Designing a minibinder against the ParE1/3/4 toxin of Microcella

The binder covers a surface of the Microcella toxin ParE1/3/4 formed by two helices and a strand near the start of the chain. This surface mixes hydrophobic side chains with acidic and basic ones. The binder, an 80-residue minibinder, meets it mainly with its first two helices and the loop between them.

Target sequence: MSGAGRLLRVAAEAKDDLRQLLEWSGTSYGPGARDDYEELIEQAIMALLANPEVQGSRRRDELSRGVRSFHLRGVLRRTVSDPRHALYFRYDDRTLTLLRVLHERQDPRL

Starting binder: GMLRLMLERLNGDEPDATQAFYSIMFQRYQEARESYGLTPEQVAELEEYLAEKADEYEASGGSLPFDEEALEAFLERLVQ

Backbone model:
């Protein structure tokens, strides 16, 4: 099935978040762990593209109108046993925009 | 992986056509891995193929859409 569905957009801040996260994972736990975490994030993005309100997706309007979060533990596959990050995003009929990727202990209002 | 390939190429203010190209590439990559059950070696070959297509896209000035038929043909050869 080709051509249908929302487009993915990645905001500049989310790019920086991802770059830092994956570099940290690679330097701290090695390239295999980095690759596993990258795949986990990719799977989360695909789940949200299919259904932005999938189980695990939470409204976060207190952060900003239309913002939702999805903690990576919501991905059903378990190549990473204890992920500690959440995706923050917005969506409409045409796009899903990834806004931030933050550790659960970080203040999302940053 | 595909996410890092995209992050190396996107600056955050790309035209809609460029965003669409990379979004489609990302989604077809994920679907191919799932549909064909690719081995790690085949995933690496697919990633190399897609990196090459991204380079061609950028060299064209961003005028060529993502060629899904060519991808299908590549995948059929890849899994023989």
């Amino acid at each position: 099935m080709s051509g249908a569905g929302r487009l993915l957009r990645v905001a500049a801040e989310a790019k920086d978040d991802l770059r830092q996260l994956l570099e940290w994972s690679g330097t701290s736990y090695g390239p295999g762990a980095r690759d596993d975490y990258e795949e986990l994030i990719e799977q989360a993005i695909m789940a949200l593209l299919a259904n932005p309100e999938v189980q695990g997706s939470r409204r976060r309007d207190e952060l900003s109108r239309g913002v939702r979060s999805f903690h990576l533990r919501g991905v059903l596959r378990r190549t990473v046993s204890d992920p500690r990050h959440a995706l923050y995003f917005r969506y409409d009929d045409r796009t899903l925009t990834l806004l931030r990727v933050l550790h659960e202990r970080q203040d999302p209002r940053l | 992986g595909m996410l890092r390939l995209m992050l190396e190429r996107l600056n955050g203010d790309e035209p809609d056509a460029t965003q669409a190209f990379y979004s489609i590439m990302f989604q077809r990559y994920q679907e191919a891995r799932e549909s064909y059950g690719l081995t790690p070696e085949q995933v690496a070959e697919l990633e190399e193929y897609l990196a090459e297509k991204a380079d061609e896209y950028e060299a064209s000035g961003g005028s060529l859409p993502f060629d899904e038929e060519a991808l299908e043909a590549f995948l059929e050869r890849l899994v023989q």

All structures and binding effects here are model predictions, not experimental findings. Each round makes one replacement in the parent sequence, meaning the best design up to that point.

The first round makes F26N, and predicted binding is far weaker than for the parent sequence. The binder's Phe26, on its second helix, rests against the target's Leu8, Ile45, Met46 and Glu42, bridging the strand and a helix. With asparagine there, the model cannot place the binder reliably, so no new contacts can be described. A small polar amide is probably a poor substitute for an aromatic ring in this largely hydrophobic patch. Phe26 stays.

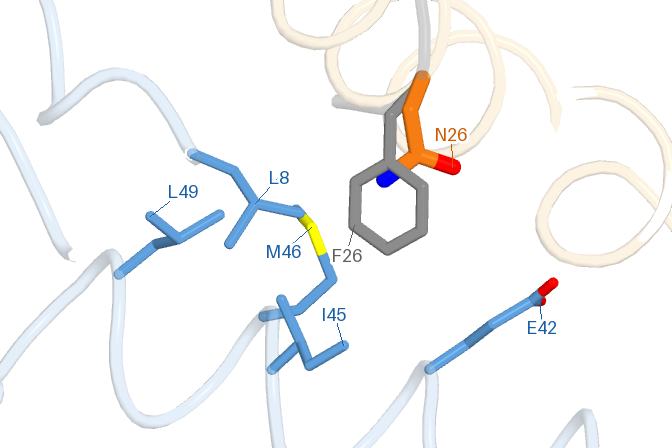
F26N, with the old side chain in gray, the new one in orange, and the target's Leu8, Glu42, Ile45, Met46 and Leu49 in blue. These views use one predicted model apiece and draw its polar contacts as dashes; some don't hold up in repeat predictions, and the text doesn't count them.

Q27Y, when placed in the parent sequence, leaves predicted binding about where it was. The binder's Gln27 hydrogen-bonds to the backbone of target Arg6 and lies against Met46 and Leu49. Tyrosine preserves these contacts and reaches target Gly5, while binder Phe26 picks up target Leu49. Either side chain can apparently do the job, and Gln27 is retained.

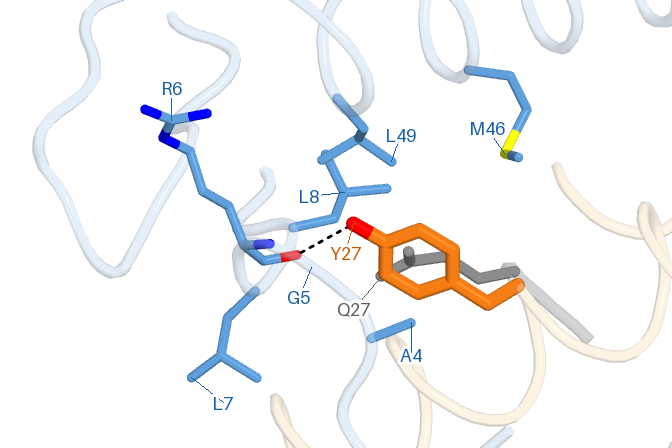
Q27Y beside target residues Ala4 through Leu8, Met46 and Leu49.

Modelling Y57F suggests essentially unchanged binding. Position 57 lies on the binder's third helix, and neither ring makes lasting contact with the target, so removing the hydroxyl takes nothing from the interface. The parent sequence keeps Tyr57.

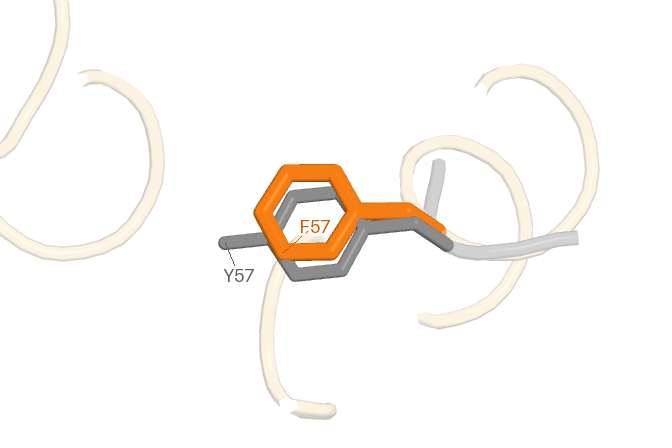
Y57F, with no target residue near enough to draw.

The R28Q variant is expected to bind on par with the parent sequence. Arg28, on the binder's second helix, only grazes the target's Met1 and Gly3, and glutamine loses even that. Such glancing contact with the end of a chain seems to be worth little. Arg28 remains.

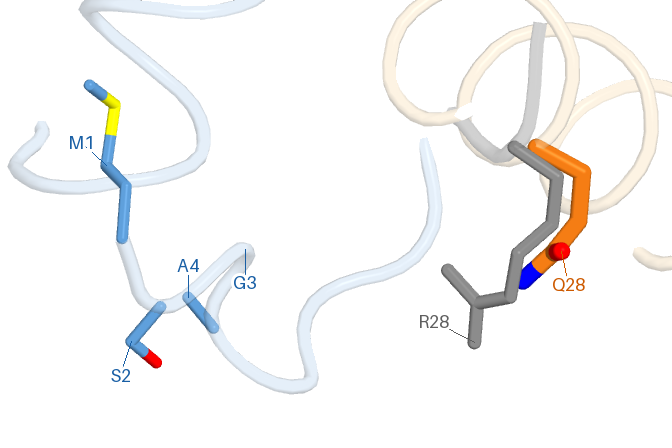
R28Q near the target's Met1, Ser2, Gly3 and Ala4.

Against the parent sequence, Q30H is predicted to bind more strongly. The binder's Gln30, one helical turn beyond Phe26, hydrogen-bonds to target Glu42 and touches Met46. Histidine keeps both interactions and also lays its ring against Glu42. The likely advantage is a flat, less flexible side chain that adds surface contact while still offering a hydrogen bond to the carboxylate. His30 joins the parent sequence.

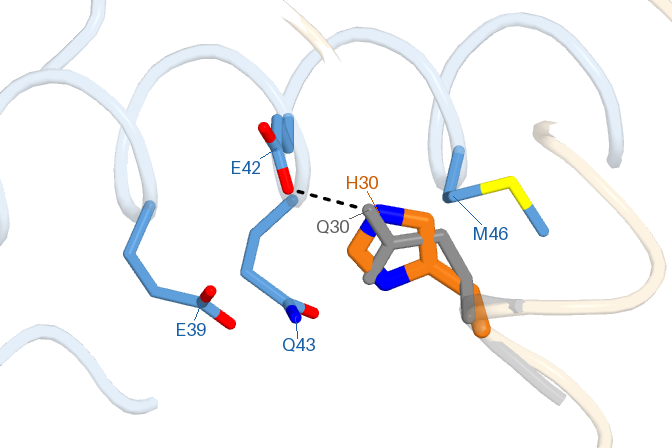
Q30H with the target's Glu39, Glu42, Gln43 and Met46.

Predicted binding for the R33S variant is weaker than for the parent sequence. Further along the second helix, the binder's Arg33 forms a salt bridge with target Glu39. Serine is short and uncharged and no longer engages the target. Losing a positive partner for this acidic stretch plausibly accounts for the drop, and Arg33 is kept.

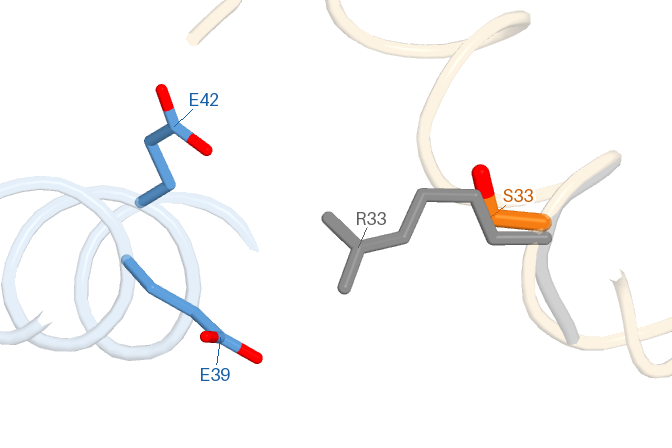
R33S opposite the target's Glu39 and Glu42.

Introducing G12A shifts predicted binding unfavorably. Gly12, in the loop after the binder's first helix, brushes the target's Ala12 and Lys15. The new alanine makes firmer contact with target Ala12, so the contacts do not explain the decline. Glycine can adopt backbone angles that are costly for other residues, and this loop may depend on that freedom. Gly12 stays.

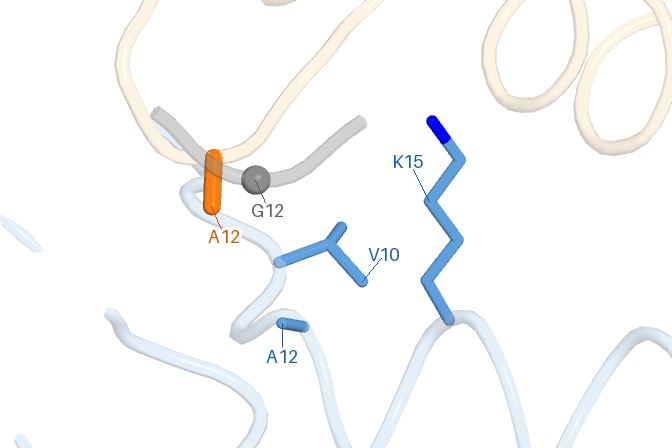
G12A next to the target's Val10, Ala12 and Lys15.

Modelling S23R points to poorer binding. Ser23, on the binder's second helix, sits against target Leu7 and Leu8 and hydrogen-bonds to the Leu8 backbone. Arginine still touches target Leu7 but gives up Leu8, reaching instead to Leu49 and the backbone of Ala4 and Arg6.

The effects spread. Binder Asp16 gains contact with target Leu7 and a salt bridge to Arg94, and the backbone of binder Leu7 bonds to target Lys15. However, binder Phe26 loses target Leu8, binder Gln27 loses its bond to target Arg6, and binder Leu10 comes away from target Lys15. The long side chain appears to disturb a close fit along the strand, which the new contacts do not make up for. Ser23 is retained.

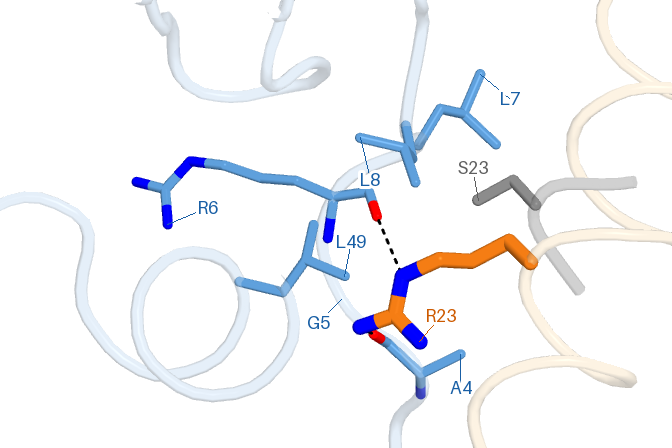
S23R alongside target residues Ala4 through Leu8 and Leu49.

The M2I variant is expected to bind more strongly than the parent sequence. At the start of the binder's first helix, Met2 hydrogen-bonds through its backbone to target Glu42. Isoleucine keeps that bond and adds side-chain contact with the same glutamate. Although glutamate ends in a charge, its stem is hydrocarbon, and a compact, branched side chain may settle against it more readily than flexible methionine. Ile2 is carried forward with His30.

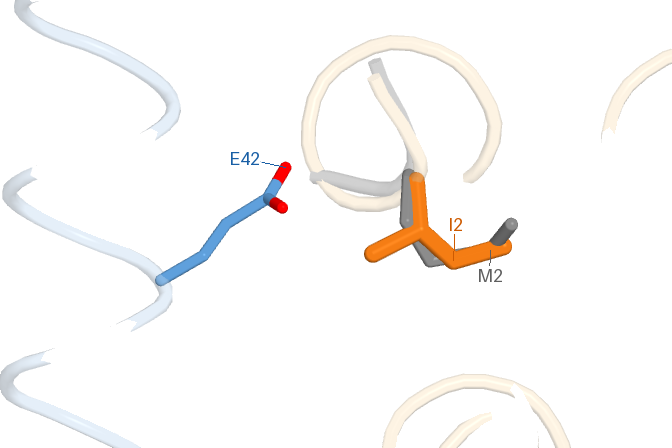
M2I beside the target's Glu42.

Compared with the parent sequence, E14D is roughly equivalent in predicted binding. Glu14, in the binder's loop, forms a salt bridge with target Lys15, which the shorter aspartate does not maintain. Binder Leu10 also loses its contact with Lys15 and its backbone bond to target Arg19. These losses seem cheap, perhaps because water competes well for exposed polar groups. Glu14 stays.

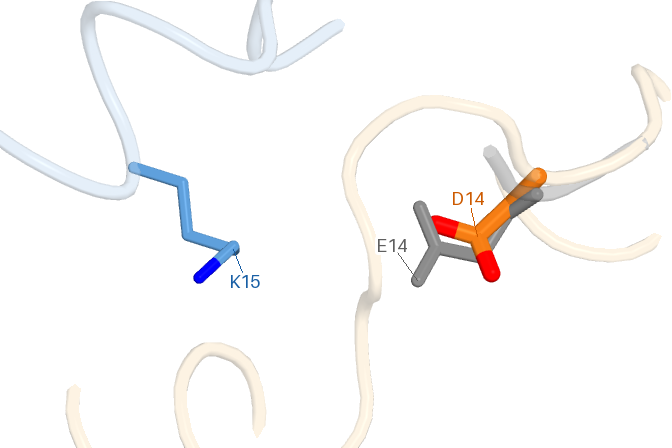
E14D near the target's Lys15.

Binding for the E45R variant is predicted to be about level with the parent sequence. Neither side chain engages the target from this site on the binder's third helix. A hydrogen bond appears between the backbone of binder Gly12 and target Lys15, without evident benefit. The charge reversal is not adopted.

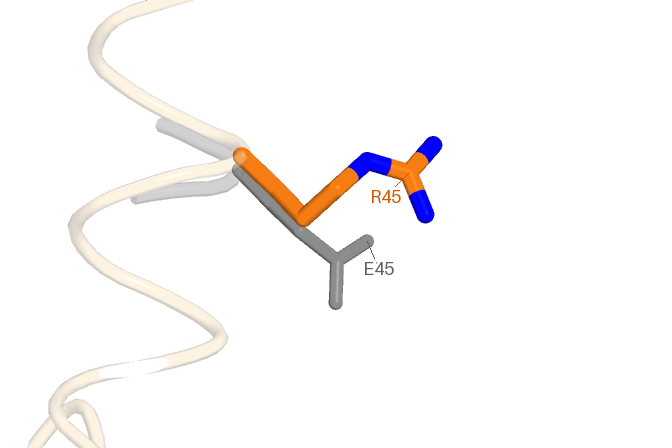
E45R, with no target residue within drawing range.

Placing S35A in the parent sequence leaves computed binding much as it was. Position 35 is late in the binder's second helix, and both serine and alanine stay clear of the target. Alanine generally favors helices, but no advantage shows here, and Ser35 remains.

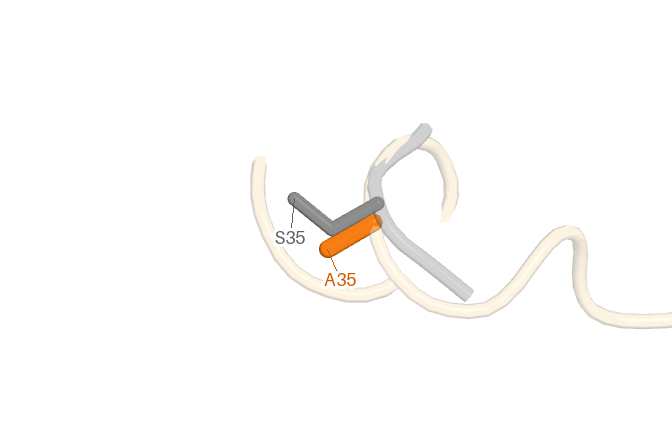
S35A, with no target residue close enough to show.

The model suggests poorer binding for H30G. Removing the binder's histidine ring removes its hydrogen bond and close contact with target Glu42, leaving only a faint touch on Met46. Binder Phe26 gains target Leu49, which evidently does not compensate. Glycine may also loosen the helix, but the result agrees with Q30H in suggesting that the ring contributes. His30 is kept.

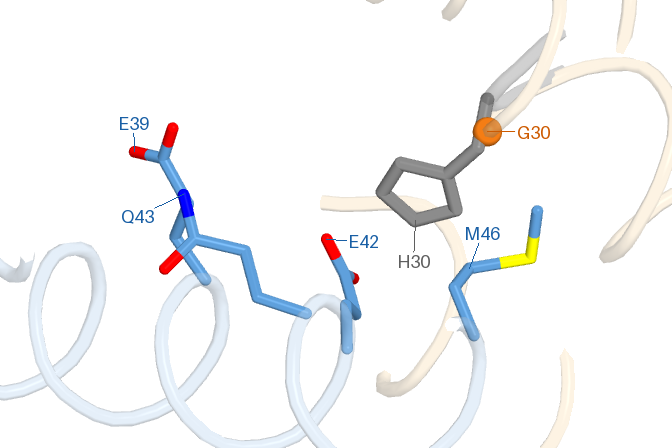
H30G with the target's Glu39, Glu42, Gln43 and Met46.

The G37R variant should, by prediction, bind about as well as the parent sequence. Gly37 lies in the loop after the binder's second helix and has no lasting target contact. Even a long arginine finds no partner from here, so Gly37 stays.

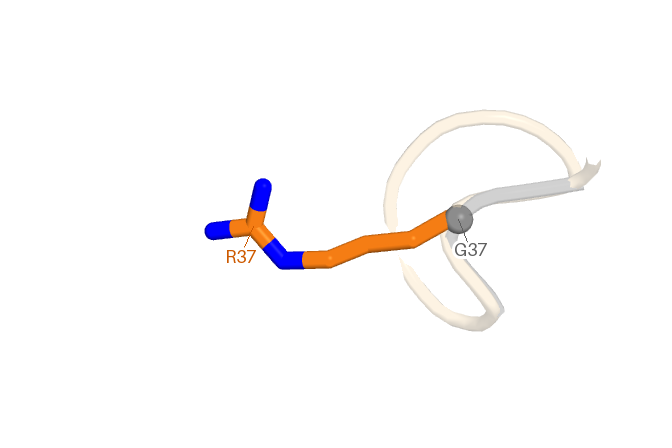
G37R, with no target residue nearby to display.

Set against the parent sequence, L7D gives far weaker predicted binding. Leu7, on the binder's first helix, nestles against target Leu18 and Lys15, and its backbone bonds to Arg19. Aspartate trades these contacts for salt bridges with Lys15 and Arg19 and a backbone bond to Lys15.

Nearby, binder Arg4 loses contact with target Leu22 and Arg34, and the backbone bond of binder Leu10 moves from target Arg19 to Lys15. Binder Leu3 and Phe26 gain target Ile45 and Leu49, respectively. The charge pairing looks attractive, but it probably cannot repay the loss of hydrophobic contact and the cost of stripping water from a carboxylate beside Leu18. The binder keeps Leu7.

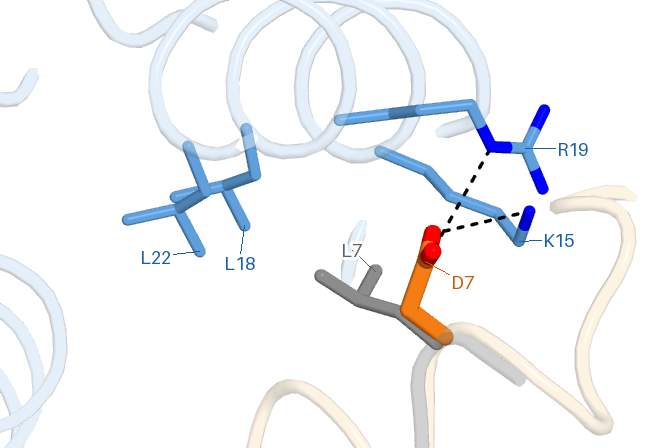
L7D facing the target's Lys15, Leu18, Arg19 and Leu22.

Predicted binding for the G1E variant is weaker than for the parent sequence. The binder's Gly1 hydrogen-bonds through its backbone to target Glu38. Glutamate loses this bond and brings a negative charge close to target Asp35 and Glu38, while binder Phe26 gains target Leu49. Repulsion and the lost bond are the likely causes, and Gly1 is retained.

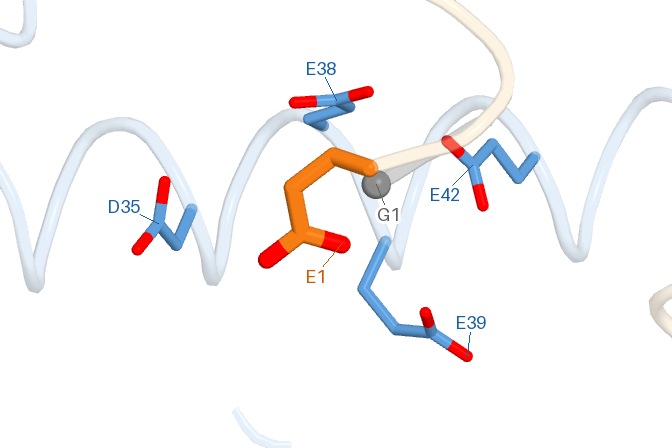
G1E near the target's Asp35, Glu38, Glu39 and Glu42.

The best design overall carries Q30H and M2I. It is predicted to bind far better than the starting binder, and its interface is modelled with confidence.

Final binder: GILRLMLERLNGDEPDATQAFYSIMFQRYHEARESYGLTPEQVAELEEYLAEKADEYEASGGSLPFDEEALEAFLERLVQ

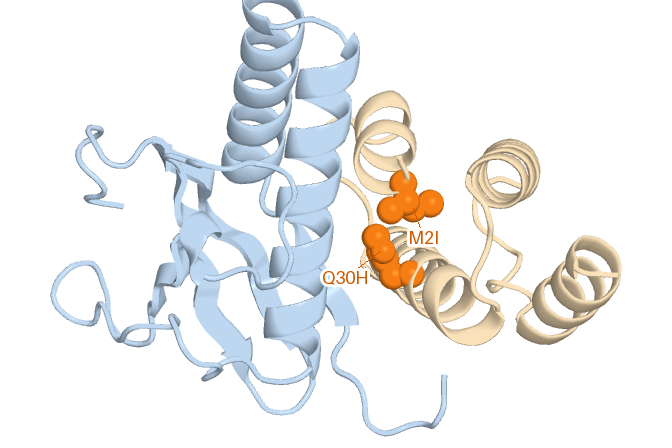
The whole final complex, with the target in pale blue, the binder in pale orange, and the changed side chains, Ile2 and His30, as orange spheres.

The predictions favor a binder that covers two hydrophobic patches on this target. Phenylalanine at binder position 26 suits the patch formed by target Leu8, Ile45 and Met46, and leucine at position 7 suits the one around target Leu18. The binder's Leu3 and Arg4 also lie along the target helices, though neither is varied here. Beside the strand, the predictions favor a small hydrogen-bonding serine at position 23, while position 27 accepts glutamine or tyrosine.

Along the target's acidic helix, the predictions favor isoleucine at binder position 2 and histidine at 30, both against Glu42, and arginine at 33 to pair with Glu39. Glycine is preferred to the alternatives tried at positions 1 and 12. They disfavor small polar or charged residues in the hydrophobic patches, a bulky arginine at 23, stripping back the side chains at 30 and 33, and negative charge near target Asp35 and Glu38. The replacements tried at binder positions 14, 28, 35, 37, 45 and 57, on the rim of the interface or away from it, make little predicted difference.